# Side-chain changes in a nanobody against an M67 family peptidase

The target was a bacterial M67 family peptidase.

Target sequence: MKNETLTLAAHLIEAMIEHARNELPNECCGVLIGRYGVFERAIPITSIHPSPDSYFMSPEEQIEIFTELGKSGESFLGIYHSHPDGPAFPSGMDLKLAFHPEAVYLIISLKDRNHPEVRAYRIERENLSEILINTTAG

Starting nanobody, numbered sequentially along the chain: QVQLVESGGGLVQPRGSLRLSCAASGFTEFFLAMSWYRQAPGKEREMVSTIYIGDGRTNYSDSVKGRFTISRDNAKNTVYLHMNSLKPEDTAVYYCNAMVQFYFPWGQGTQVTVSS

Structure prediction before any mutation:
């Protein structure tokens, strides 16, 4: 049985890395949305308690995005956040707070500032499986 | 697991008052906001009021401003909706909702009926 894969346009990965760099030394966070299972947009969200090892999504921005999804017909597909000094791997707290088994959790590591690493996971009841990213031009 | 239990609904006369309660358990230290929503028959669920846990700021839909007040218990696990000057249009099932990291668990709801 082959591991799960997902397809991401390069510009989405680049946008998330840029967001992660701009928030250094703190974690960034955001959501991925799209249609028909296709990832179309990465929406940055302000973290209201800036920290190098945690993030807290702005409640106002969450409400705005939730409302917009109800109007546009787009679907919530995933959550991303960054680890400024840690690996692209979920922490114990990341596993504990992963309430969406159907969503993709992307982690951007800037541990090596010159070589950002992006990895994707499914998380269910603290059970973790990696999703292989297939990057397309775009 | 996050659990939210609403109570305090019932039948009330116009211009009357009710207080709804929402008791929360599970992961409450990670809550960023708690809200009341309502859904009348044949209508979409709509936001009524929100309280933001970090700073205590509140927000209200235009239809309830000046009549309803959201508040939070000092114990931090219970949210109230104080409803005054009730109208037949306020008849709905009222749902409690919490916000964590893009996760929005719901309670089962409590019925409020304002007689016409």

All structures and effects on binding described here were computed predictions rather than measurements.

## Step 1: F27Y, F30E and Y103N

In the binder's CDR1 loop, F27 lay against target K96 and F99, and F30 against M93 and L97. In CDR3, Y103 touched target F99 and H100. With these changes, predicted affinity fell far below that of the starting design, which remained the baseline.

The variant could not be placed reliably on the target. Trading aromatic rings for polar groups at 30 and 103 may have removed important nonpolar packing.

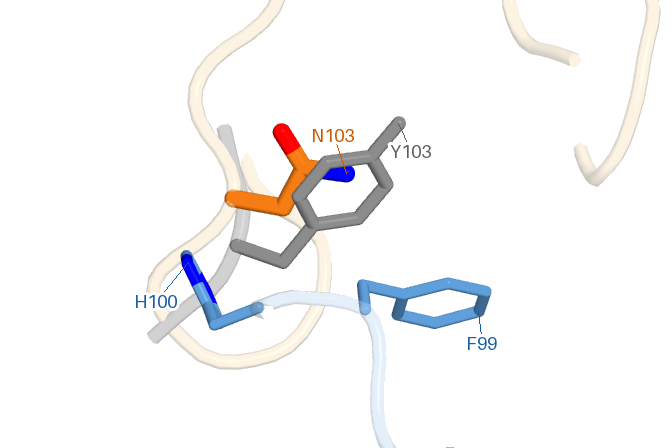
Y103N, with the old side chain in gray, the new one in orange, and target F99 and H100 in blue. The close-ups each come from a single predicted structure, whose polar contacts are dashed; the text goes by what most predictions agree on, which may be fewer bonds.

## Step 2: M99L and V100L

Binder M99, in CDR3, rested on the target helix at P59, Q62 and I63. V100 touched target F99 and made a backbone hydrogen bond to Q62. The pair seemed to help modelled binding and entered the baseline.

Both leucines kept the same partners, so the contacts alone did not explain the gain. Leucine may have fitted better, being less flexible than methionine and larger than valine.

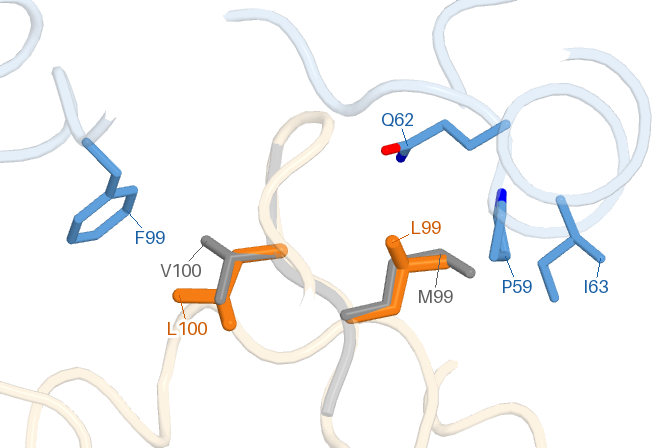
M99L and V100L with target P59, Q62, I63 and F99.

## Step 3: R57I, F102I and Y103K

Binder R57, in CDR2, formed a salt bridge with target E60. In CDR3, F102 nestled among target V31, Q62, I65 and F76, while Y103 met F99 and H100. Introduced together, the changes were a large setback for predicted binding and were dropped.

No dependable complex emerged. Losing the charge pair or either ring could have been responsible.

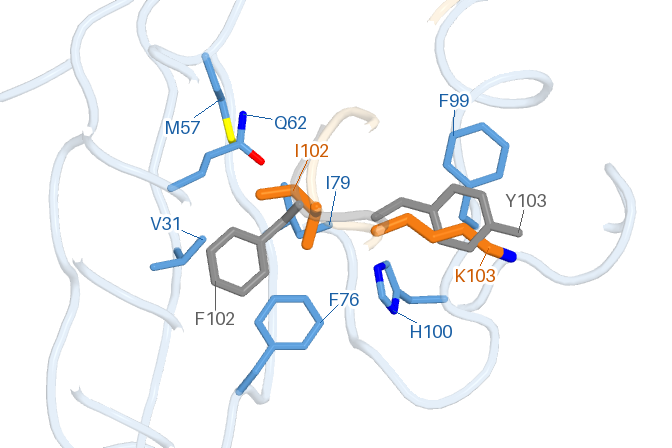
F102I and Y103K with target V31, Q62, F76, F99 and H100.

## Step 4: L32E, G54T and L99I

Binder L32, in CDR1, touched target F56 and P59. G54, in CDR2, had no lasting partner, and L99 met target P59, Q62 and I63. The model suggested that these changes hindered recognition, so the baseline stood.

E32 kept its packing and hydrogen-bonded to target Q62, T54 reached H49, and I99 lost P59. Binder Q101 exchanged its bonds to the backbone of target Y55 and M57 for others, and L100 lost its bond to Q62. The new contacts apparently did not repay this rearrangement.

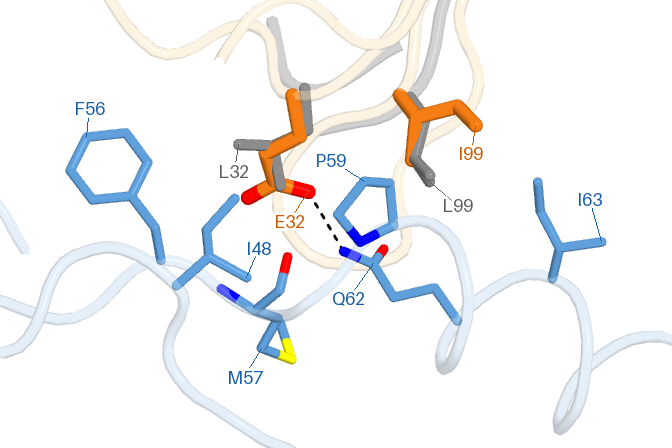
L32E and L99I with target F56, P59, Q62 and I63.

## Step 5: F30W, Y52I and Q101W

Binder F30 touched target M93 and L97, and Y52, in CDR2, covered P59 and E60. Q101, in CDR3, hydrogen-bonded to the backbone of target Y55 and M57. Taken as a set, the changes appeared to disfavor computed binding strongly and were discarded.

The binding geometry was uncertain. Tryptophan may have been too bulky at either site, and it lacks the amide with which glutamine engaged the backbone.

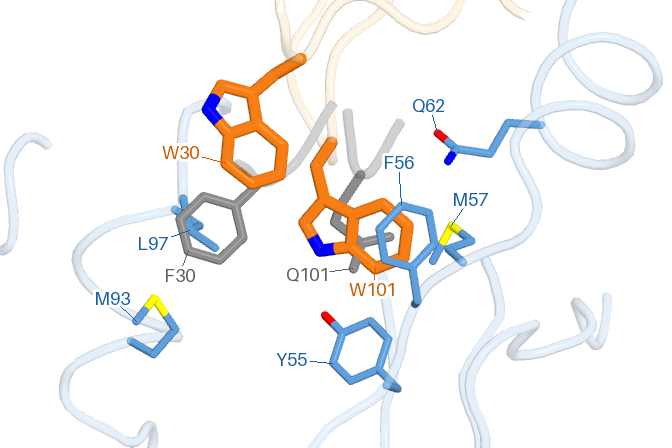
Q101W and F30W with target Y55, M57, M93 and L97.

## Step 6: Y52L, L99V and Y103R

Binder Y52 and L99 shared the target helix around P59, while Y103 lay against target F99 and H100. Predicted affinity decreased sharply relative to the baseline, which was retained.

Each replacement touched less of the target: L52 lost E60, V99 lost Q62, and R103 lost H100. Binder F27 also left target K96 and L97. Thinner packing across several sites was the likely cost.

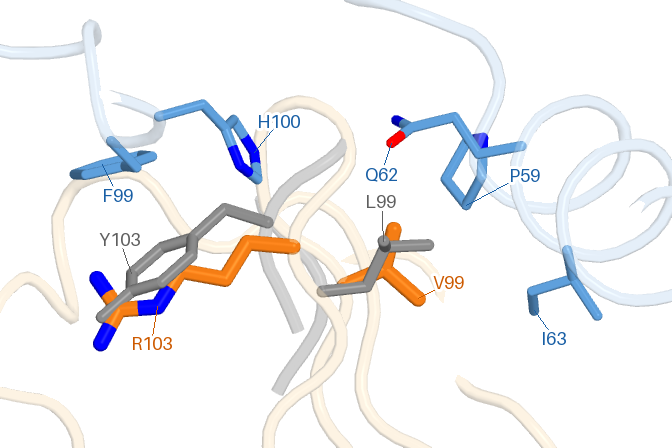
L99V and Y103R with target P59, Q62, I63, F99 and H100.

## Step 7: F30I, R57Y and F102L

Binder F30 met target M93 and L97, R57 paired with E60, and F102 occupied the site lined by V31 and F76. These changes seemed to hurt modelled binding badly and were not kept.

The prediction gave no trustworthy arrangement. Both phenylalanine replacements were hydrophobic, so ring shape may have mattered, although the missing salt bridge was another possible cause.

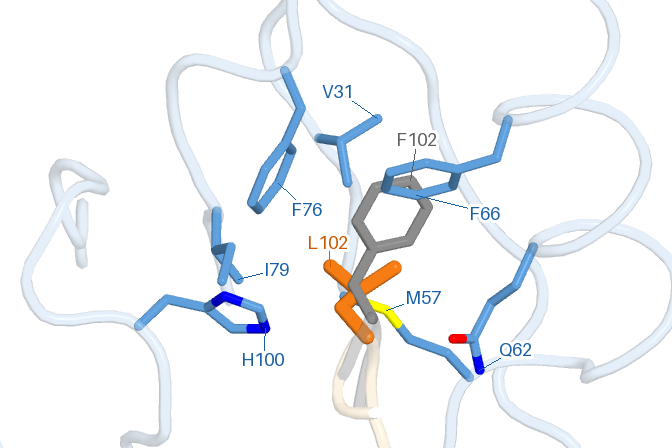
F102L with target V31, Q62, F66 and F76.

## Step 8: F27L, Q101N and F104H

Binder F27 touched target K96, L97 and F99. Q101 bonded to the backbone of target Y55 and M57, and F104, also in CDR3, leaned on F66. In this binder, the combination improved predicted binding and became the baseline.

L27 retained target L97 and F99, N101 preserved the backbone bonds, and H104 stayed on F66. Binder F102 gained target M57 and F66, while L99 exchanged I63 for F66. The shorter amide at 101 may have let CDR3 settle closer, though its effect was not isolated.

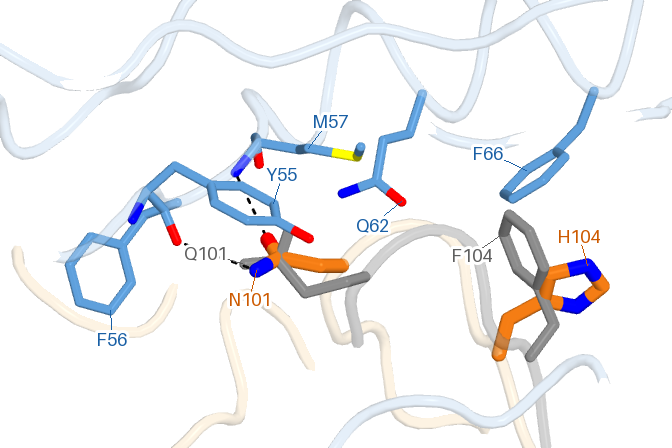
Q101N and F104H with target Y55, M57 and F66.

## Step 9: F30G, L99Q and N101G

Binder F30 covered target M93 and L97, L99 met P59, Q62 and F66, and N101 bonded to Y55 and M57. The model suggested that the changes greatly hindered recognition, and none was carried forward.

No bound position could be assigned with confidence. The glycines removed contacting side chains and probably loosened the loops, while glutamine brought a polar group to a largely nonpolar site.

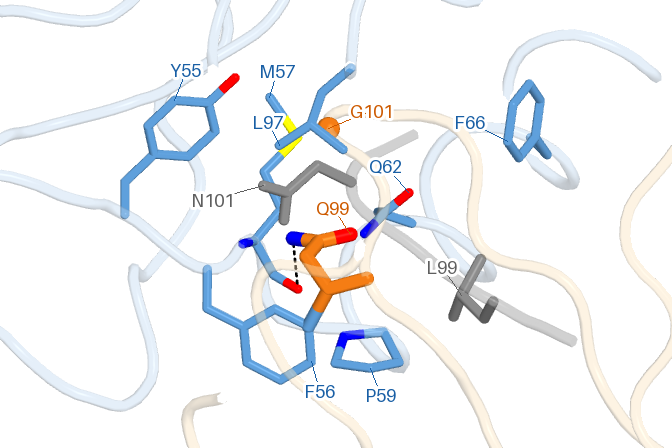
N101G and L99Q with target Y55, M57, P59, Q62 and F66.

## Step 10: N101P, F102I and Y103F

In this stretch of CDR3, N101 bonded to target Y55 and M57, F102 sat among residues including V31, F66 and F76, and Y103 touched F99. Together, the changes appeared highly unfavorable for predicted binding, leaving the baseline in place.

The modelled complex was unreliable. Proline cannot donate a hydrogen bond and restricts the backbone, and isoleucine may have underfilled the site at 102. The milder Y103F could not be judged separately.

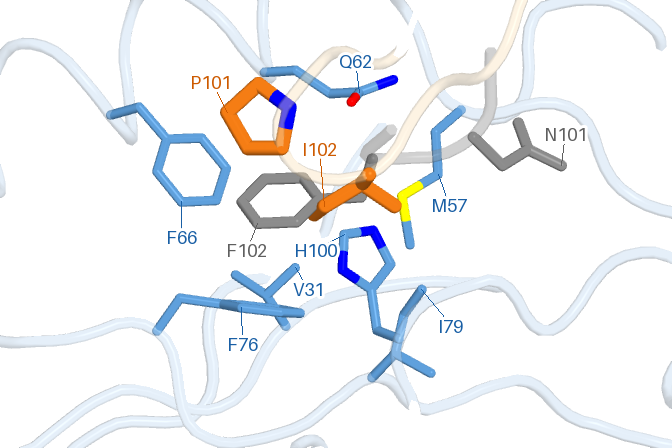
F102I and N101P with target V31, M57, Q62, F66 and F76.

## Step 11: L32T, A33S and H104A

Binder L32 touched target F56, its neighbor A33 only grazed P59, and H104 rested on F66. The variant's expected affinity was much lower than the baseline's, and it was set aside.

T32 reached target I48, F56 and P59, and S33 met P59, but A104 and binder L99 both lost F66. Extra contacts from small polar residues apparently could not compensate for uncovering that ring.

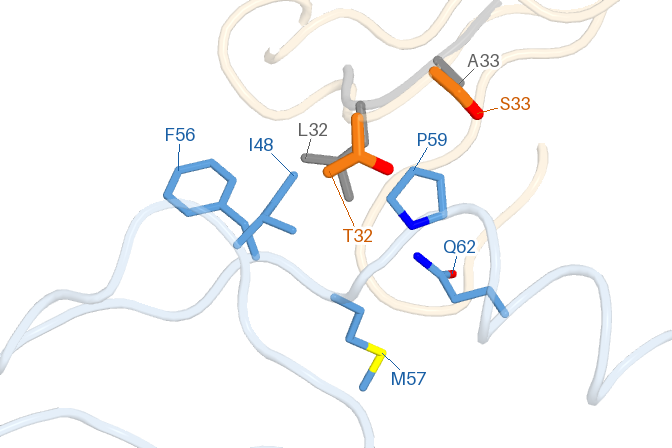
L32T and A33S with target I48, F56 and P59.

## Step 12: L32Y, F102V and H104E

Binder L32 lay on target F56, F102 filled the site around V31 and F76, and H104 touched F66. The changes seemed very harmful to computed binding and were rejected.

There was no credible placement to inspect. Valine was probably too small to replace the ring, while tyrosine may have crowded position 32 and glutamate suited target F66 poorly.

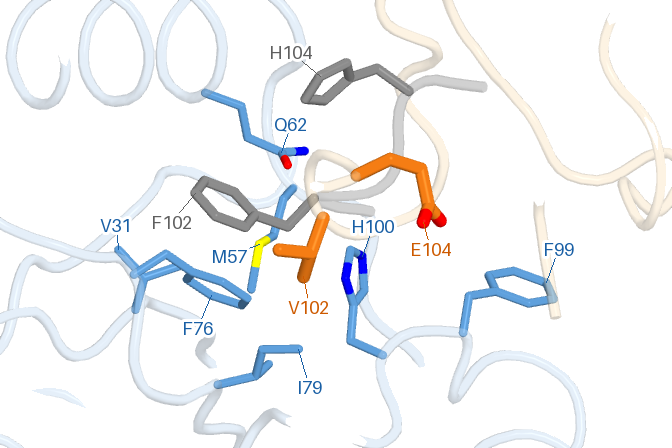
F102V and H104E with target V31, M57, Q62 and F76.

## Step 13: L32S and F102E

Binder L32 touched target F56, while F102 contacted V31, M57, Q62, I65, F66 and F76. Introduced into the baseline, this pair was a major setback for predicted binding and was not retained.

S32 still met target F56 and added P59. E102 kept a backbone bond to target H100 but packed only against I79, abandoning the ring's packing partners. A charged carboxylate was probably a poor match for this hydrophobic pocket.

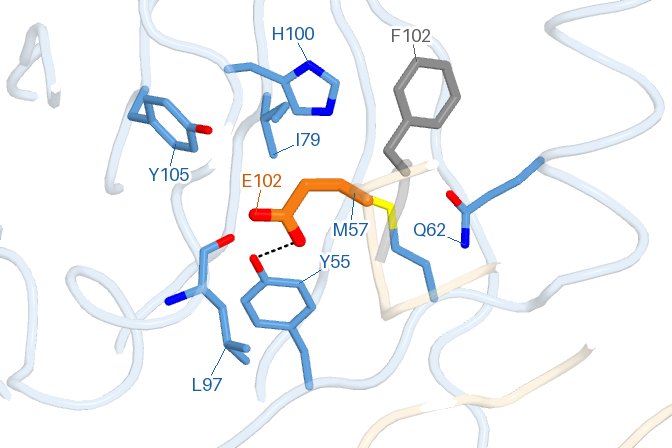
F102E with target M57, Q62, I79 and H100.

## Step 14: T28I, L32I and H104F

Binder T28, in CDR1, had no persistent contact, L32 touched target F56, and H104 touched F66. The model suggested that these changes enhanced recognition, and they formed the new baseline.

I32 spanned target F56 and P59, and the restored F104 covered Q62, I63 and F66. Binder Y52 and L99 regained target I63, although some contacts were lost, including the bond from L100 to Q62. Broader nonpolar coverage of the helix was a plausible reason. I28 still had no steady partner, leaving its role unexplained.

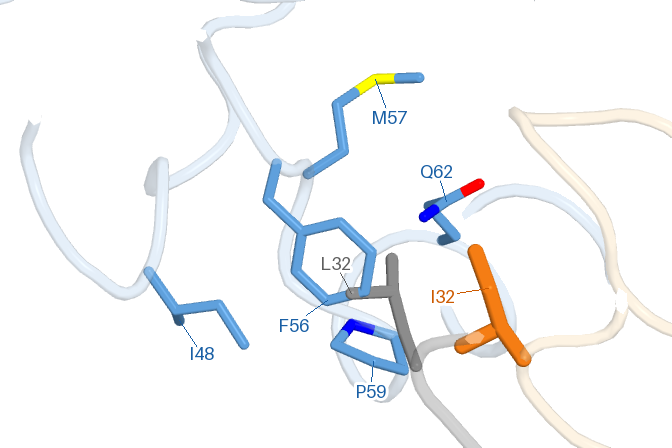
L32I with target F56 and P59.

## Step 15: I32S, L100I and Y103K

Binder I32 lay against target F56 and P59, L100 against F99, and Y103 against F99 and H100. As a group, the changes appeared to disfavor modelled binding heavily, so the baseline held.

S32 lost target F56 but hydrogen-bonded to Q62, while I100 and K103 kept their partners. Binder L27 and F30 both lost target F99, and Y52 lost I63. The new polar bond probably could not replace so much hydrophobic packing.

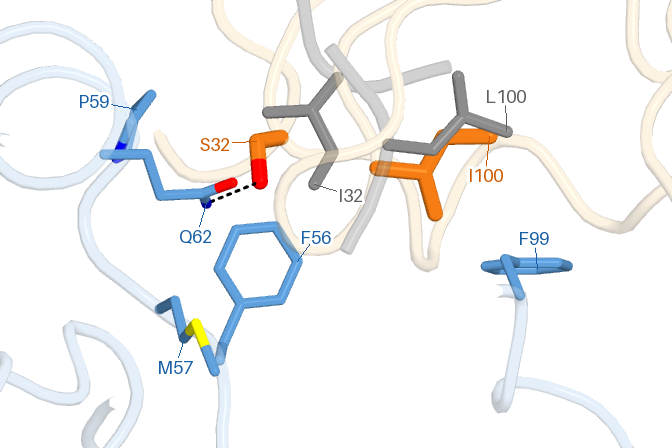
I32S and L100I with target F56, P59, Q62 and F99.

## Step 16: I32F, L100N and Y103T

Binder I32 again started on target F56 and P59, with L100 and Y103 sharing target F99. Predicted affinity dropped far below the baseline, and the changes were discarded.

The model found no convincing way to seat the variant. Phenylalanine may have been too large at 32, and the small polar replacements were probably poor partners for target F99.

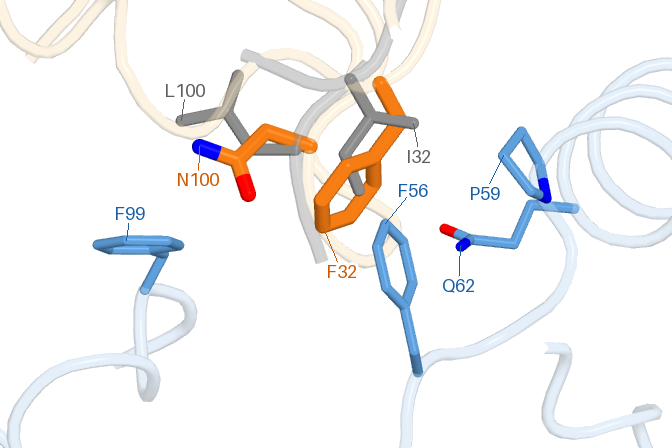
I32F and L100N with target F56, P59, Q62 and F99.

## The resulting design and the target's preferences

The best design came from step 14, and its predicted binding was far better than the starting nanobody's. It carried F27L, T28I, L32I, M99L, V100L and Q101N.

Final sequence: QVQLVESGGGLVQPRGSLRLSCAASGLIEFFIAMSWYRQAPGKEREMVSTIYIGDGRTNYSDSVKGRFTISRDNAKNTVYLHMNSLKPEDTAVYYCNALLNFYFPWGQGTQVTVSS

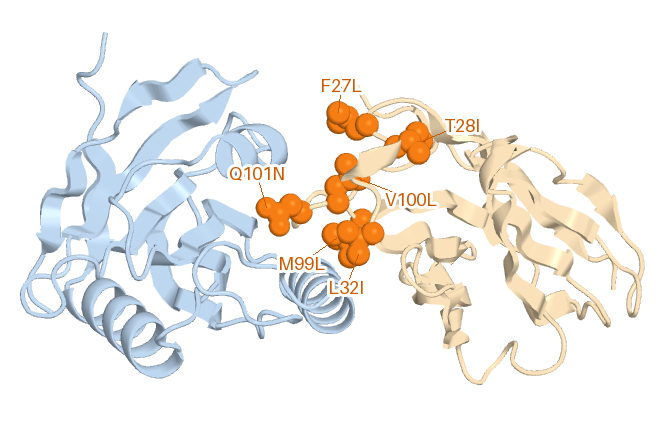
The final complex, with the target in pale blue, the binder in pale orange, and side chains that differ from the start as orange spheres.

The predictions favored a largely hydrophobic interface centered on binder F102, whose ring sat among target V31, Q62, I65, L69 and F76 while its backbone bonded to Q62 and H100. Along the target helix, they favored leucine at binder 99, isoleucine at 32, aromatic rings at 52 and 104, and R57 opposite target E60. Binder L27, F30, L100 and Y103 gathered around target F99. An amide suited position 101, where asparagine finally bonded to target Y55 and the backbone of L97.

The predictions disfavored every variant that replaced binder F30, Y52, R57, F102 or Y103. They also disfavored those with polar or aromatic residues at 32, beta-branched or polar residues at 99, no amide at 101, or no ring at 104. Because changes always came in groups, these preferences remained inferences. Overall, the favored designs refined side-chain shape while preserving nonpolar packing, rather than trading it for new hydrogen bonds.